Tuning a nanobody against a bacterial secondary thiamine-phosphate synthase enzyme

The target enzyme: MQTLRVTTERHEEMVDITSEVRRAVRDNDWRDGALLVYCPHTTAAITVNEGADPDVQRDILTTLRRLVPLEGDYRHSEGNSDAHVKSSLTGCGQLVVVADGEVKLGTWQHVYFCEFDGPRSRNVWLQFLPGGA

The starting nanobody, or binder: QVQLVESGGGLVQAGGTLKLSCAASGSISIFYIMAWYRQAPGKQRELVASIYKKGRTNYADSVKGRFTISKDNAENTLYLRMNSLKPEDTAVYYCKATYITPYVYEEYWGQGTQVTVSS

A model of the two together, with the target as the first chain:
Amino acid sequence: MQTLRVTTERHEEMVDITSEVRRAVRDNDWRDGALLVYCPHTTAAITVNEGADPDVQRDILTTLRRLVPLEGDYRHSEGNSDAHVKSSLTGCGQLVVVADGEVKLGTWQHVYFCEFDGPRSRNVWLQFLPGGA
Amino acid sequence: QVQLVESGGGLVQAGGTLKLSCAASGSISIFYIMAWYRQAPGKQRELVASIYKKGRTNYADSVKGRFTISKDNAENTLYLRMNSLKPEDTAVYYCKATYITPYVYEEYWGQGTQVTVSS
Repeated sequence: MQTLRVTTERHEEMVDITSEVRRAVRDNDWRDGALLVYCPHTTAAITVNEGADPDVQRDILTTLRRLVPLEGDYRHSEGNSDAHVKSSLTGCGQLVVVADGEVKLGTWQHVYFCEFDGPRSRNVWLQFLPGGA
Repeated sequence: QVQLVESGGGLVQAGGTLKLSCAASGSISIFYIMAWYRQAPGKQRELVASIYKKGRTNYADSVKGRFTISKDNAENTLYLRMNSLKPEDTAVYYCKATYITPYVYEEYWGQGTQVTVSS
């Protein structure tokens, strides 16, 4: 397992971690299998989505903010229940295909660390699952 | 348009204390988060501490236990009390305020105040 550090600078943002993931695959010589990209934080998430148009990330964040209001009839004492809900809706982990020593993503796909309660210093866990053959 | 003005910086000996202030031109009760950032010469700006509208605080590991963020809604002022200062704390310190609604996401920055910690 390898740990990446991600520093987030805004309360809500999507940080493109694709290059760091690719570097980890190269540096560890992970050849063929699946890579679990895992967010061990309950107020952040991992998603794979379009990287070519920054309006996609803006639209995702704006829409999530409207669906899960920052303020509401929440009981959590820390006052960040919206971030917890957004984390559960988005998901804490993604499996990424690794073949021939490379991360396999579609043309538009990037791996994002989604911050819902920043700014923070955060961790991402990269766990390689080797293929059976 | 909200203006933020930092004050209280200066030269202090290592181990000393400073209190920074960030005066806002309008009500600070509307901001979801306020924060202090710092930037040393040749380095990227980094978060020091943040405080949410309802009082929750967060601190960078490098300042935990030494710095305290607070705010006074009546005086429209954000504070940073810095104890046990080290030369590594030398930087320009910036105030940031973030206004968030379902439809608006805006950040406001101050112009900064210099803190210099001599050995």

The site lies mostly on target loops, around Glu9 to Glu12, Leu70, Glu71, Glu78 and Asp117 to Pro119, with Arg65 and Arg66 on a neighbouring helix. Residues are numbered sequentially along each chain, not by an antibody scheme. All structures and binding effects here are computed, and only experiments could confirm them. Each round mutates the reference, the best design so far, and is compared with it.

What does Pro102→Thr do in the binder's CDR3? The proline lies against target Arg66 and hydrogen bonds to it through the backbone. The predicted effect is positive, and this becomes the reference. Thr102 still touches Arg66, but its backbone now bonds to Arg65, as does that of binder Thr101. Binder Tyr103 moves from Arg66 to target Thr62, while binder Tyr105 leaves Arg65. Removing the rigid proline ring probably lets the loop settle differently along the helix.

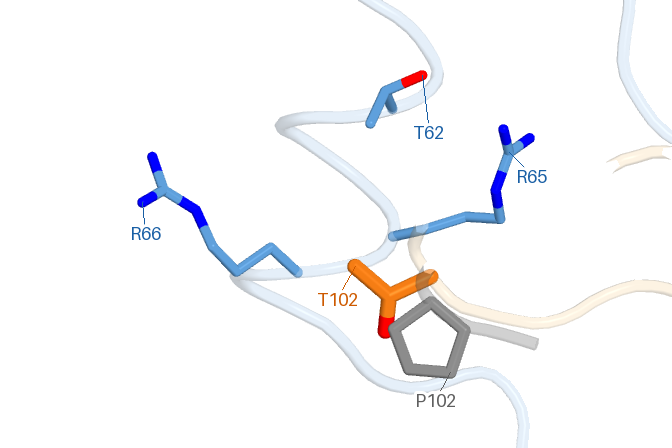
Pro102→Thr beside Thr62, Arg65 and Arg66, with the old side chain gray, the new one orange and target residues blue. Here and below, any dashes link polar atoms that lie close in one sampled model; the text follows the consensus of the predictions, so the two can differ.

How does Ile100→Arg fare in CDR3, where isoleucine rests on target His11 and Leu70? Predicted affinity is far lower, and the mutation is dropped. No reliable bound arrangement emerges. A long, charged side chain plausibly suits this partly greasy patch poorly, especially with target Arg65 nearby.

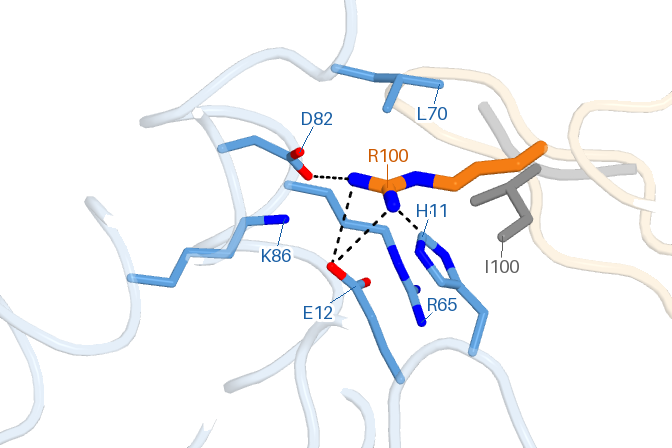
Ile100→Arg with target His11, Arg65 and Leu70.

What about Tyr52→His in CDR2? The tyrosine lies against target His11 and hydrogen bonds to Asp117 and the Gly118 backbone. The modelled interaction is essentially unchanged, so the reference stays. His52 makes no lasting contact, which suggests that the tyrosine's bonds add little overall, perhaps because they only replace bonds to water.

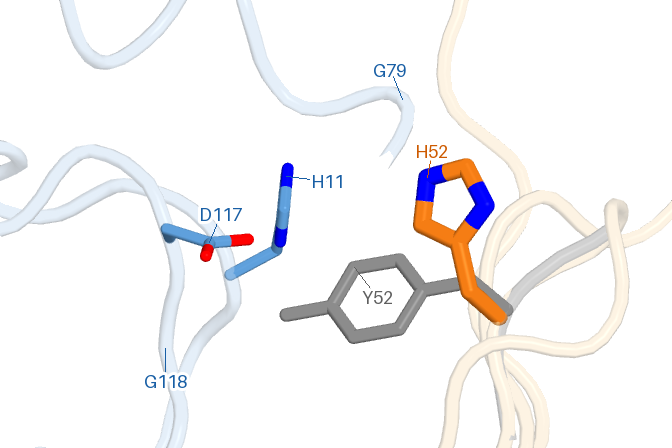
Tyr52→His with target His11, Asp117 and Gly118.

What happens with Tyr32→Trp, Lys96→Met and Thr102→Ser together? Tyr32, in CDR1, touches target His11 and Leu70. In CDR3, Lys96 bonds to the target's Glu9 backbone and Thr102 meets Arg65 and Arg66. The set is expected to hurt and is not kept. Trp32 adds a hydrogen bond to His11 and reaches Glu71, but Met96 cannot replace the lysine's bond, and with Ser102 the loop reverts to its starting contacts. Either loss could outweigh the new contacts.

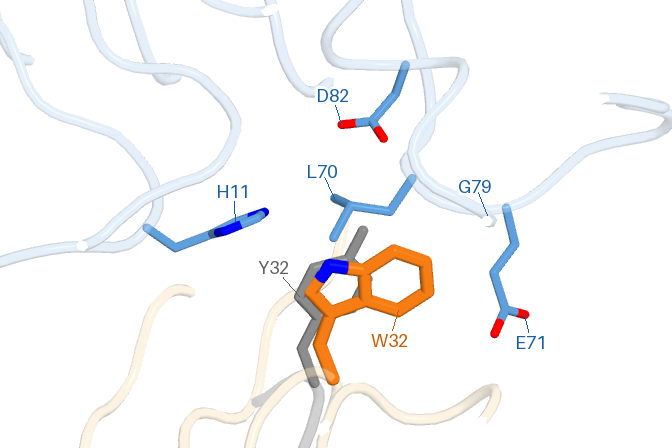
Tyr32→Trp with target His11, Leu70 and Glu71.

How does the binder respond to Tyr52→Thr, Ile100→Gly and Thr101→Leu? The first two old residues both touch target His11, and Thr101 bonds through its backbone to Arg65. The predicted effect is strongly negative, and the reference stands. The variant cannot be placed on the target with confidence. Stripping bulk from around His11 and loosening CDR3 with glycine are plausible causes, though the mutations cannot be separated.

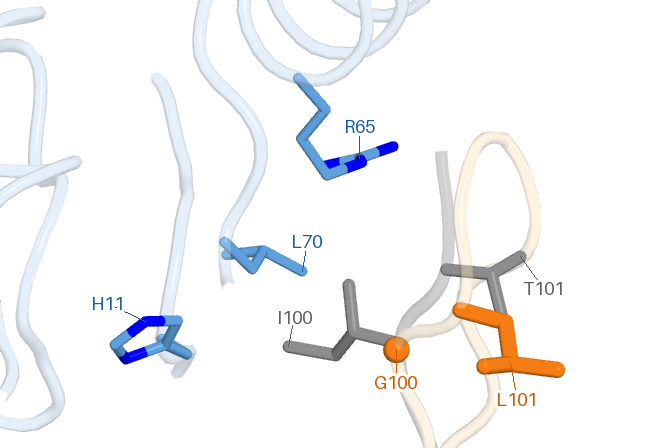
Ile100→Gly and Thr101→Leu laid onto the earlier design's pose, near target His11, Arg65 and Leu70.

What comes of pairing Tyr52→Phe with Glu107→Asp? Tyr52 meets target His11, Asp117 and Gly118, while Glu107 in CDR3 lies along Arg10 and forms a salt bridge with it. The modelled interaction gets stronger, making this the reference. Phe52 gives up the hydrogen bonds but stays on His11, which binder Ile33 now also touches. The shorter Asp107 keeps just the salt bridge. Ring packing and charge pairing seem sufficient here, but the contacts do not explain the gain or assign it to either mutation.

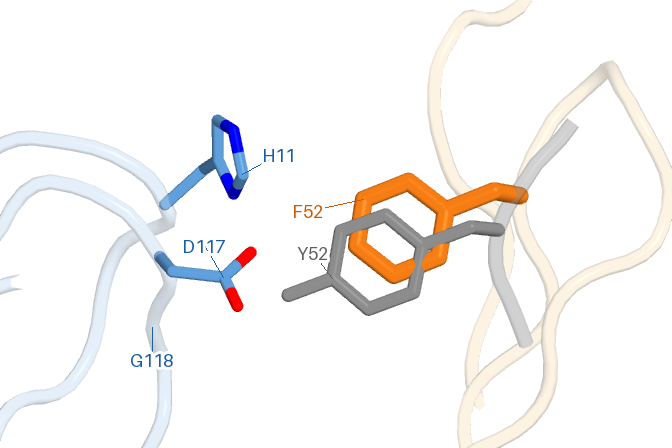
Tyr52→Phe with target His11, Asp117 and Gly118.

Where do Phe52→Glu, Lys96→Gln and Tyr105→Leu lead? Phe52 touches target His11 and Lys96 bonds to the Glu9 backbone. Tyr105, in CDR3, rests on Arg10 and bonds to the backbone of His11 and Glu12. Predicted affinity is much lower, so all are discarded. Glu52 puts negative charge near target Asp117, Gln96 loses the Glu9 bond, and Leu105 touches Arg10 and Glu12 without hydrogen bonding. Binder Ile33 and Ile100 also leave His11. Repulsion and lost backbone bonds probably add up.

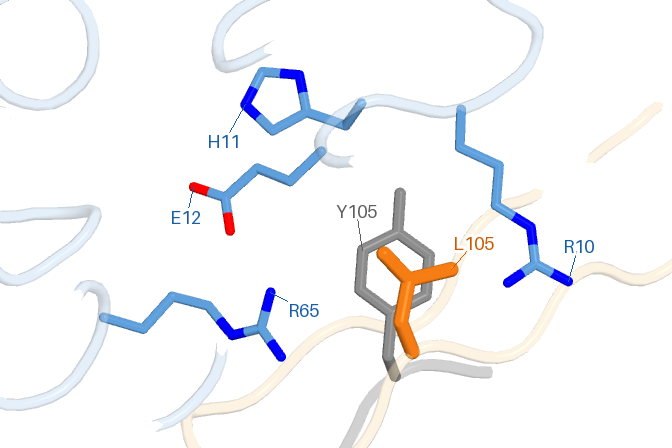
Tyr105→Leu with target Arg10, His11 and Glu12.

Do Tyr32→Trp, Asn58→Trp and Thr98→Ser make a difference? Tyr32 sits on target His11 and Leu70, Asn58 in CDR2 grazes Arg120, and Thr98 in CDR3 has no stable partner. The predicted effect is neutral, and none is kept. Trp32 again bonds to His11 and reaches Glu71, Trp58 leans on Arg120, and Ser98 stays out of contact. Binder Ile33 loses His11, which may offset the added surface.

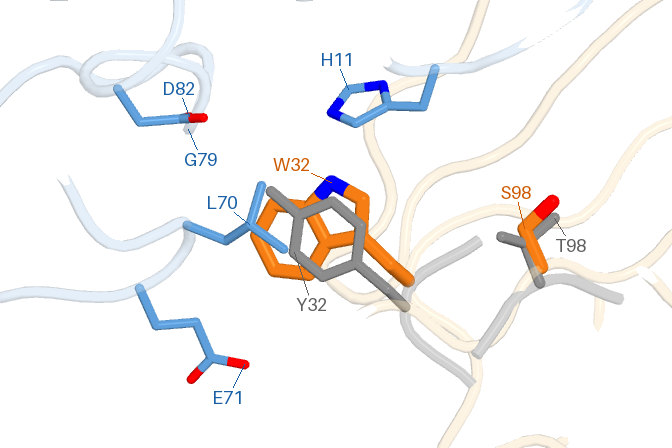
Tyr32→Trp and Thr98→Ser, with target His11, Leu70 and Glu71.

What does Ser50→Val bring to CDR2, where the serine has no regular contact with the target? Predicted affinity stays about level, and the reference holds. Val50 only brushes target Pro119, apparently too lightly to matter alone.

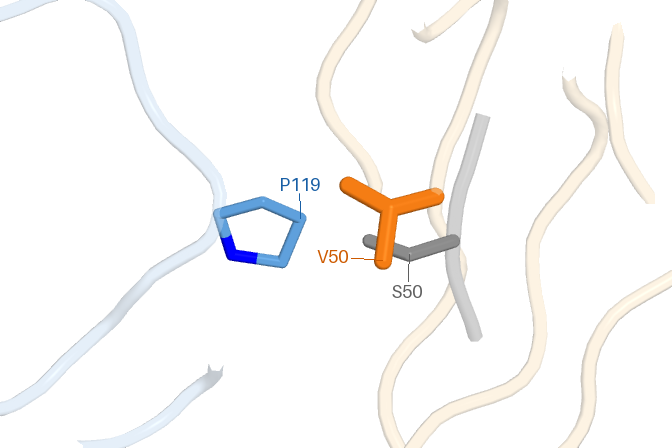
Ser50→Val with target Pro119.

How do Tyr32→Leu, Ile33→Val and Tyr103→Ser work out? Tyr32 touches target His11 and Leu70, its CDR1 neighbour Ile33 touches His11, and Tyr103 rests on Thr62. The modelled interaction gets weaker, and the set is left behind. Leu32 keeps only His11, Val33 and Ser103 lose their partners, and binder Thr101 no longer bonds to Arg65. Framework Tyr37 picks up target Pro119, but shrinking these side chains together probably costs more packing than that restores.

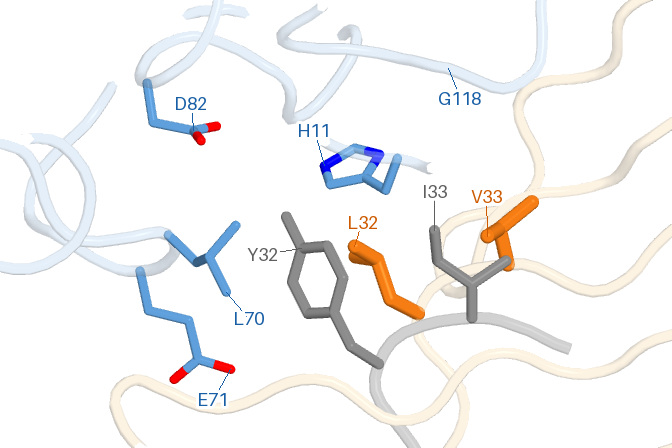
Tyr32→Leu and Ile33→Val with target His11, Leu70 and Glu71.

What follows from Ile33→Val, Phe52→Tyr and Lys53→Arg? Ile33 and Phe52 both touch target His11, and Lys53 in CDR2 now only skims Glu71. The predicted effect is negative, so the reference is retained. Tyr52 bonds to Asp117 and Gly118, Arg53 forms a salt bridge with Glu71, and Val33 hardly reaches His11. The new polar bonds may not repay looser packing and the cost of shedding water.

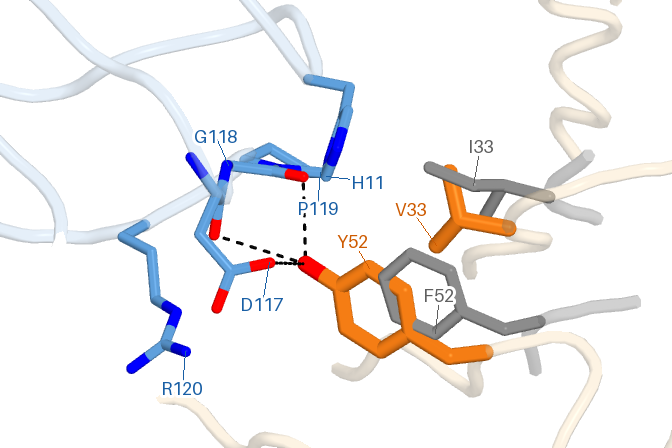
Phe52→Tyr and Ile33→Val with target His11, Asp117 and Gly118.

What if Tyr32→Glu, Arg56→Phe and Tyr105→Arg come together? The tyrosines cover target His11, Leu70 and Arg10. Arg56, in CDR2, touches Glu78 and Asn80, bonds to the Glu78 backbone and pairs with Asp117, despite the like charge of nearby Arg120. This is expected to hurt badly and is not adopted. No dependable pose is found. Each change is a suspect: Glu32 brings acid near target Glu71, Phe56 cannot form a salt bridge, and Arg105 would face Arg10.

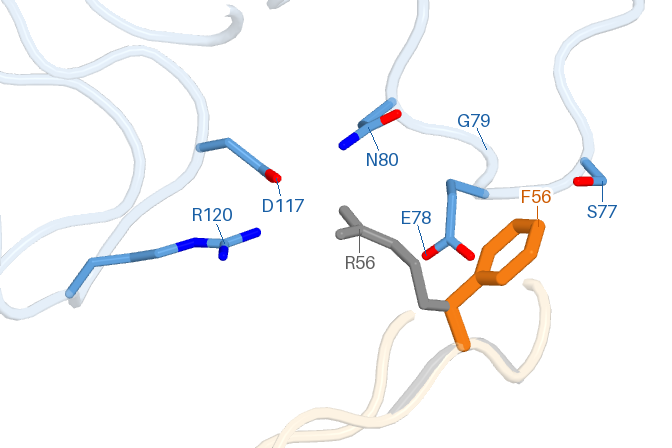
Arg56→Phe laid onto the earlier design's pose, near target Glu78, Asn80, Asp117 and Arg120.

How does Ile100→Leu compare, at the position touching target His11 and Leu70? The modelled interaction is about as strong as before, so isoleucine stays. Leu100 keeps both partners and adds Arg65, which binder Thr102 now also leans on. Given the result with arginine, hydrophobic character seems to matter more here than exact branching.

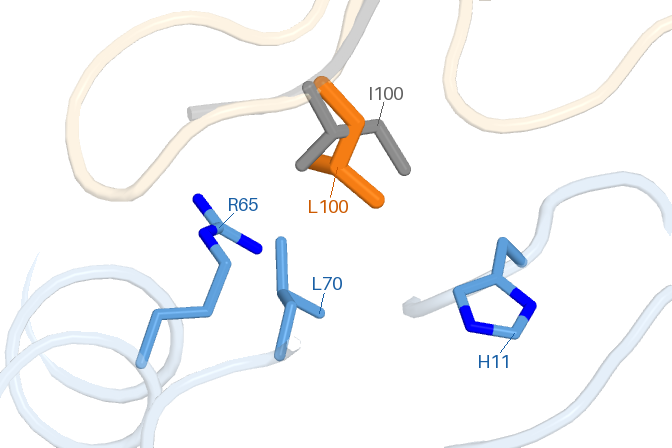
Ile100→Leu with target His11, Arg65 and Leu70.

What do Tyr32→Trp, Ile33→Val and Ser50→Val do as a set? Tyr32 touches target His11 and Leu70, Ile33 touches His11, and Ser50 has no steady partner. Predicted affinity is higher, and all three enter the reference. Trp32 bonds to His11 and spans Leu70 and Glu71, Val33 holds His11, and Val50 now sits properly against Pro119. None of these mutations was part of an earlier gain, so they may cooperate, with the smaller Val33 perhaps making room for the other two.

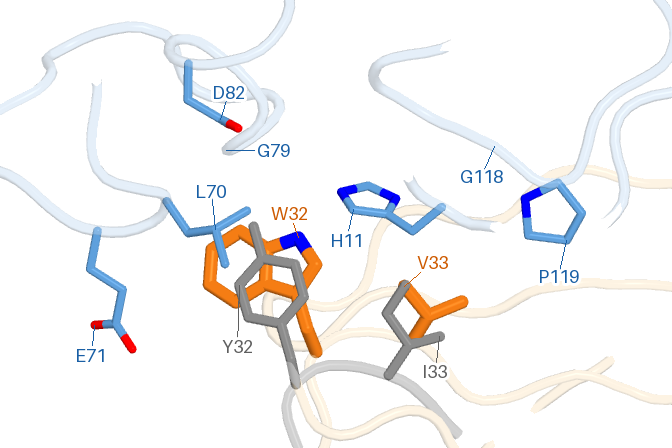
Tyr32→Trp and Ile33→Val with target His11, Leu70, Glu71 and Pro119.

What is the effect of Phe52→His with Thr98→Ser? Phe52 now lies against target His11 and Gly118, while Thr98 remains out of contact. Predicted affinity barely moves, and the reference is kept. His52 only grazes His11, Asp117 and Gly118, and Ser98 finds no partner. As before, histidine seems tolerated at 52 despite its light contacts.

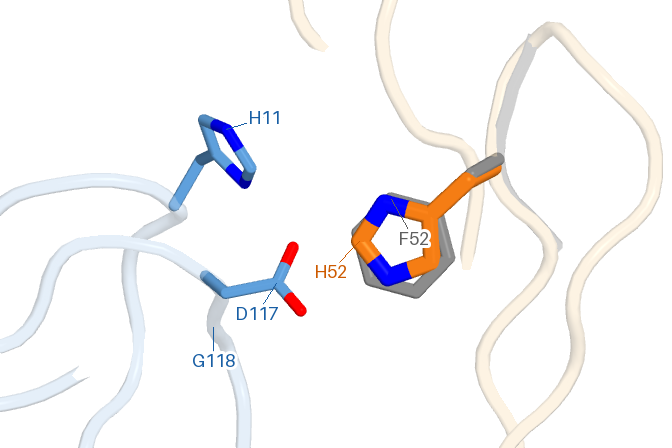
Phe52→His with target His11, Asp117 and Gly118.

The best design carries Tyr32→Trp, Ile33→Val, Ser50→Val, Tyr52→Phe, Pro102→Thr and Glu107→Asp. Its predicted affinity is far higher than that of the start, with moderate confidence in the modelled interface.

Its sequence is: QVQLVESGGGLVQAGGTLKLSCAASGSISIFWVMAWYRQAPGKQRELVAVIFKKGRTNYADSVKGRFTISKDNAENTLYLRMNSLKPEDTAVYYCKATYITTYVYEDYWGQGTQVTVSS

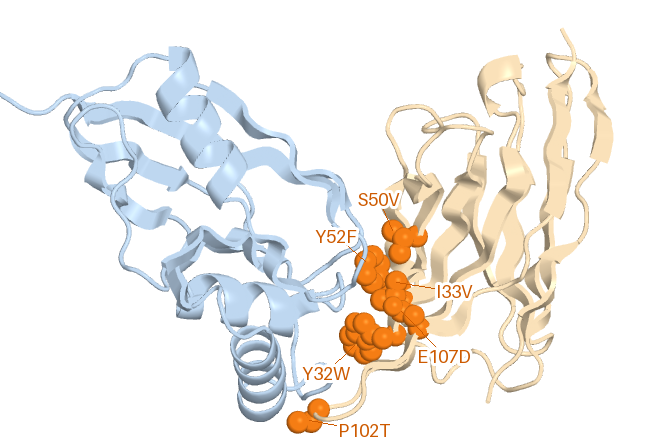
The whole final complex, with the target pale blue, the binder pale orange and side chains that differ from the start as orange spheres.

What does this target want from a binder? The predictions favor surrounding target His11 with aromatic and hydrophobic side chains: Trp32 combined with Val33 and Val50, a ring such as phenylalanine at 52, and isoleucine or leucine at 100. Val50 and framework Leu47 cover target Pro119. Along the helix they favor threonine over proline at 102, with the CDR3 backbone bonding to Arg65 and Tyr103 on Thr62.

The favored design also keeps binder Tyr37, Lys96 and Tyr105 bonded to the target backbone between Glu9 and Glu12. Lys53 and Arg56 face the acidic Glu71, Glu78 and Asp117, and Asp107 faces Arg10. None of these was changed alone, so their individual worth is uncertain. The clearest thing to avoid is arginine at 100. Combinations that bring like charges together, thin the packing around His11 or remove the backbone bonds also fare poorly in the predictions, and extra polar contacts are no guarantee of a gain.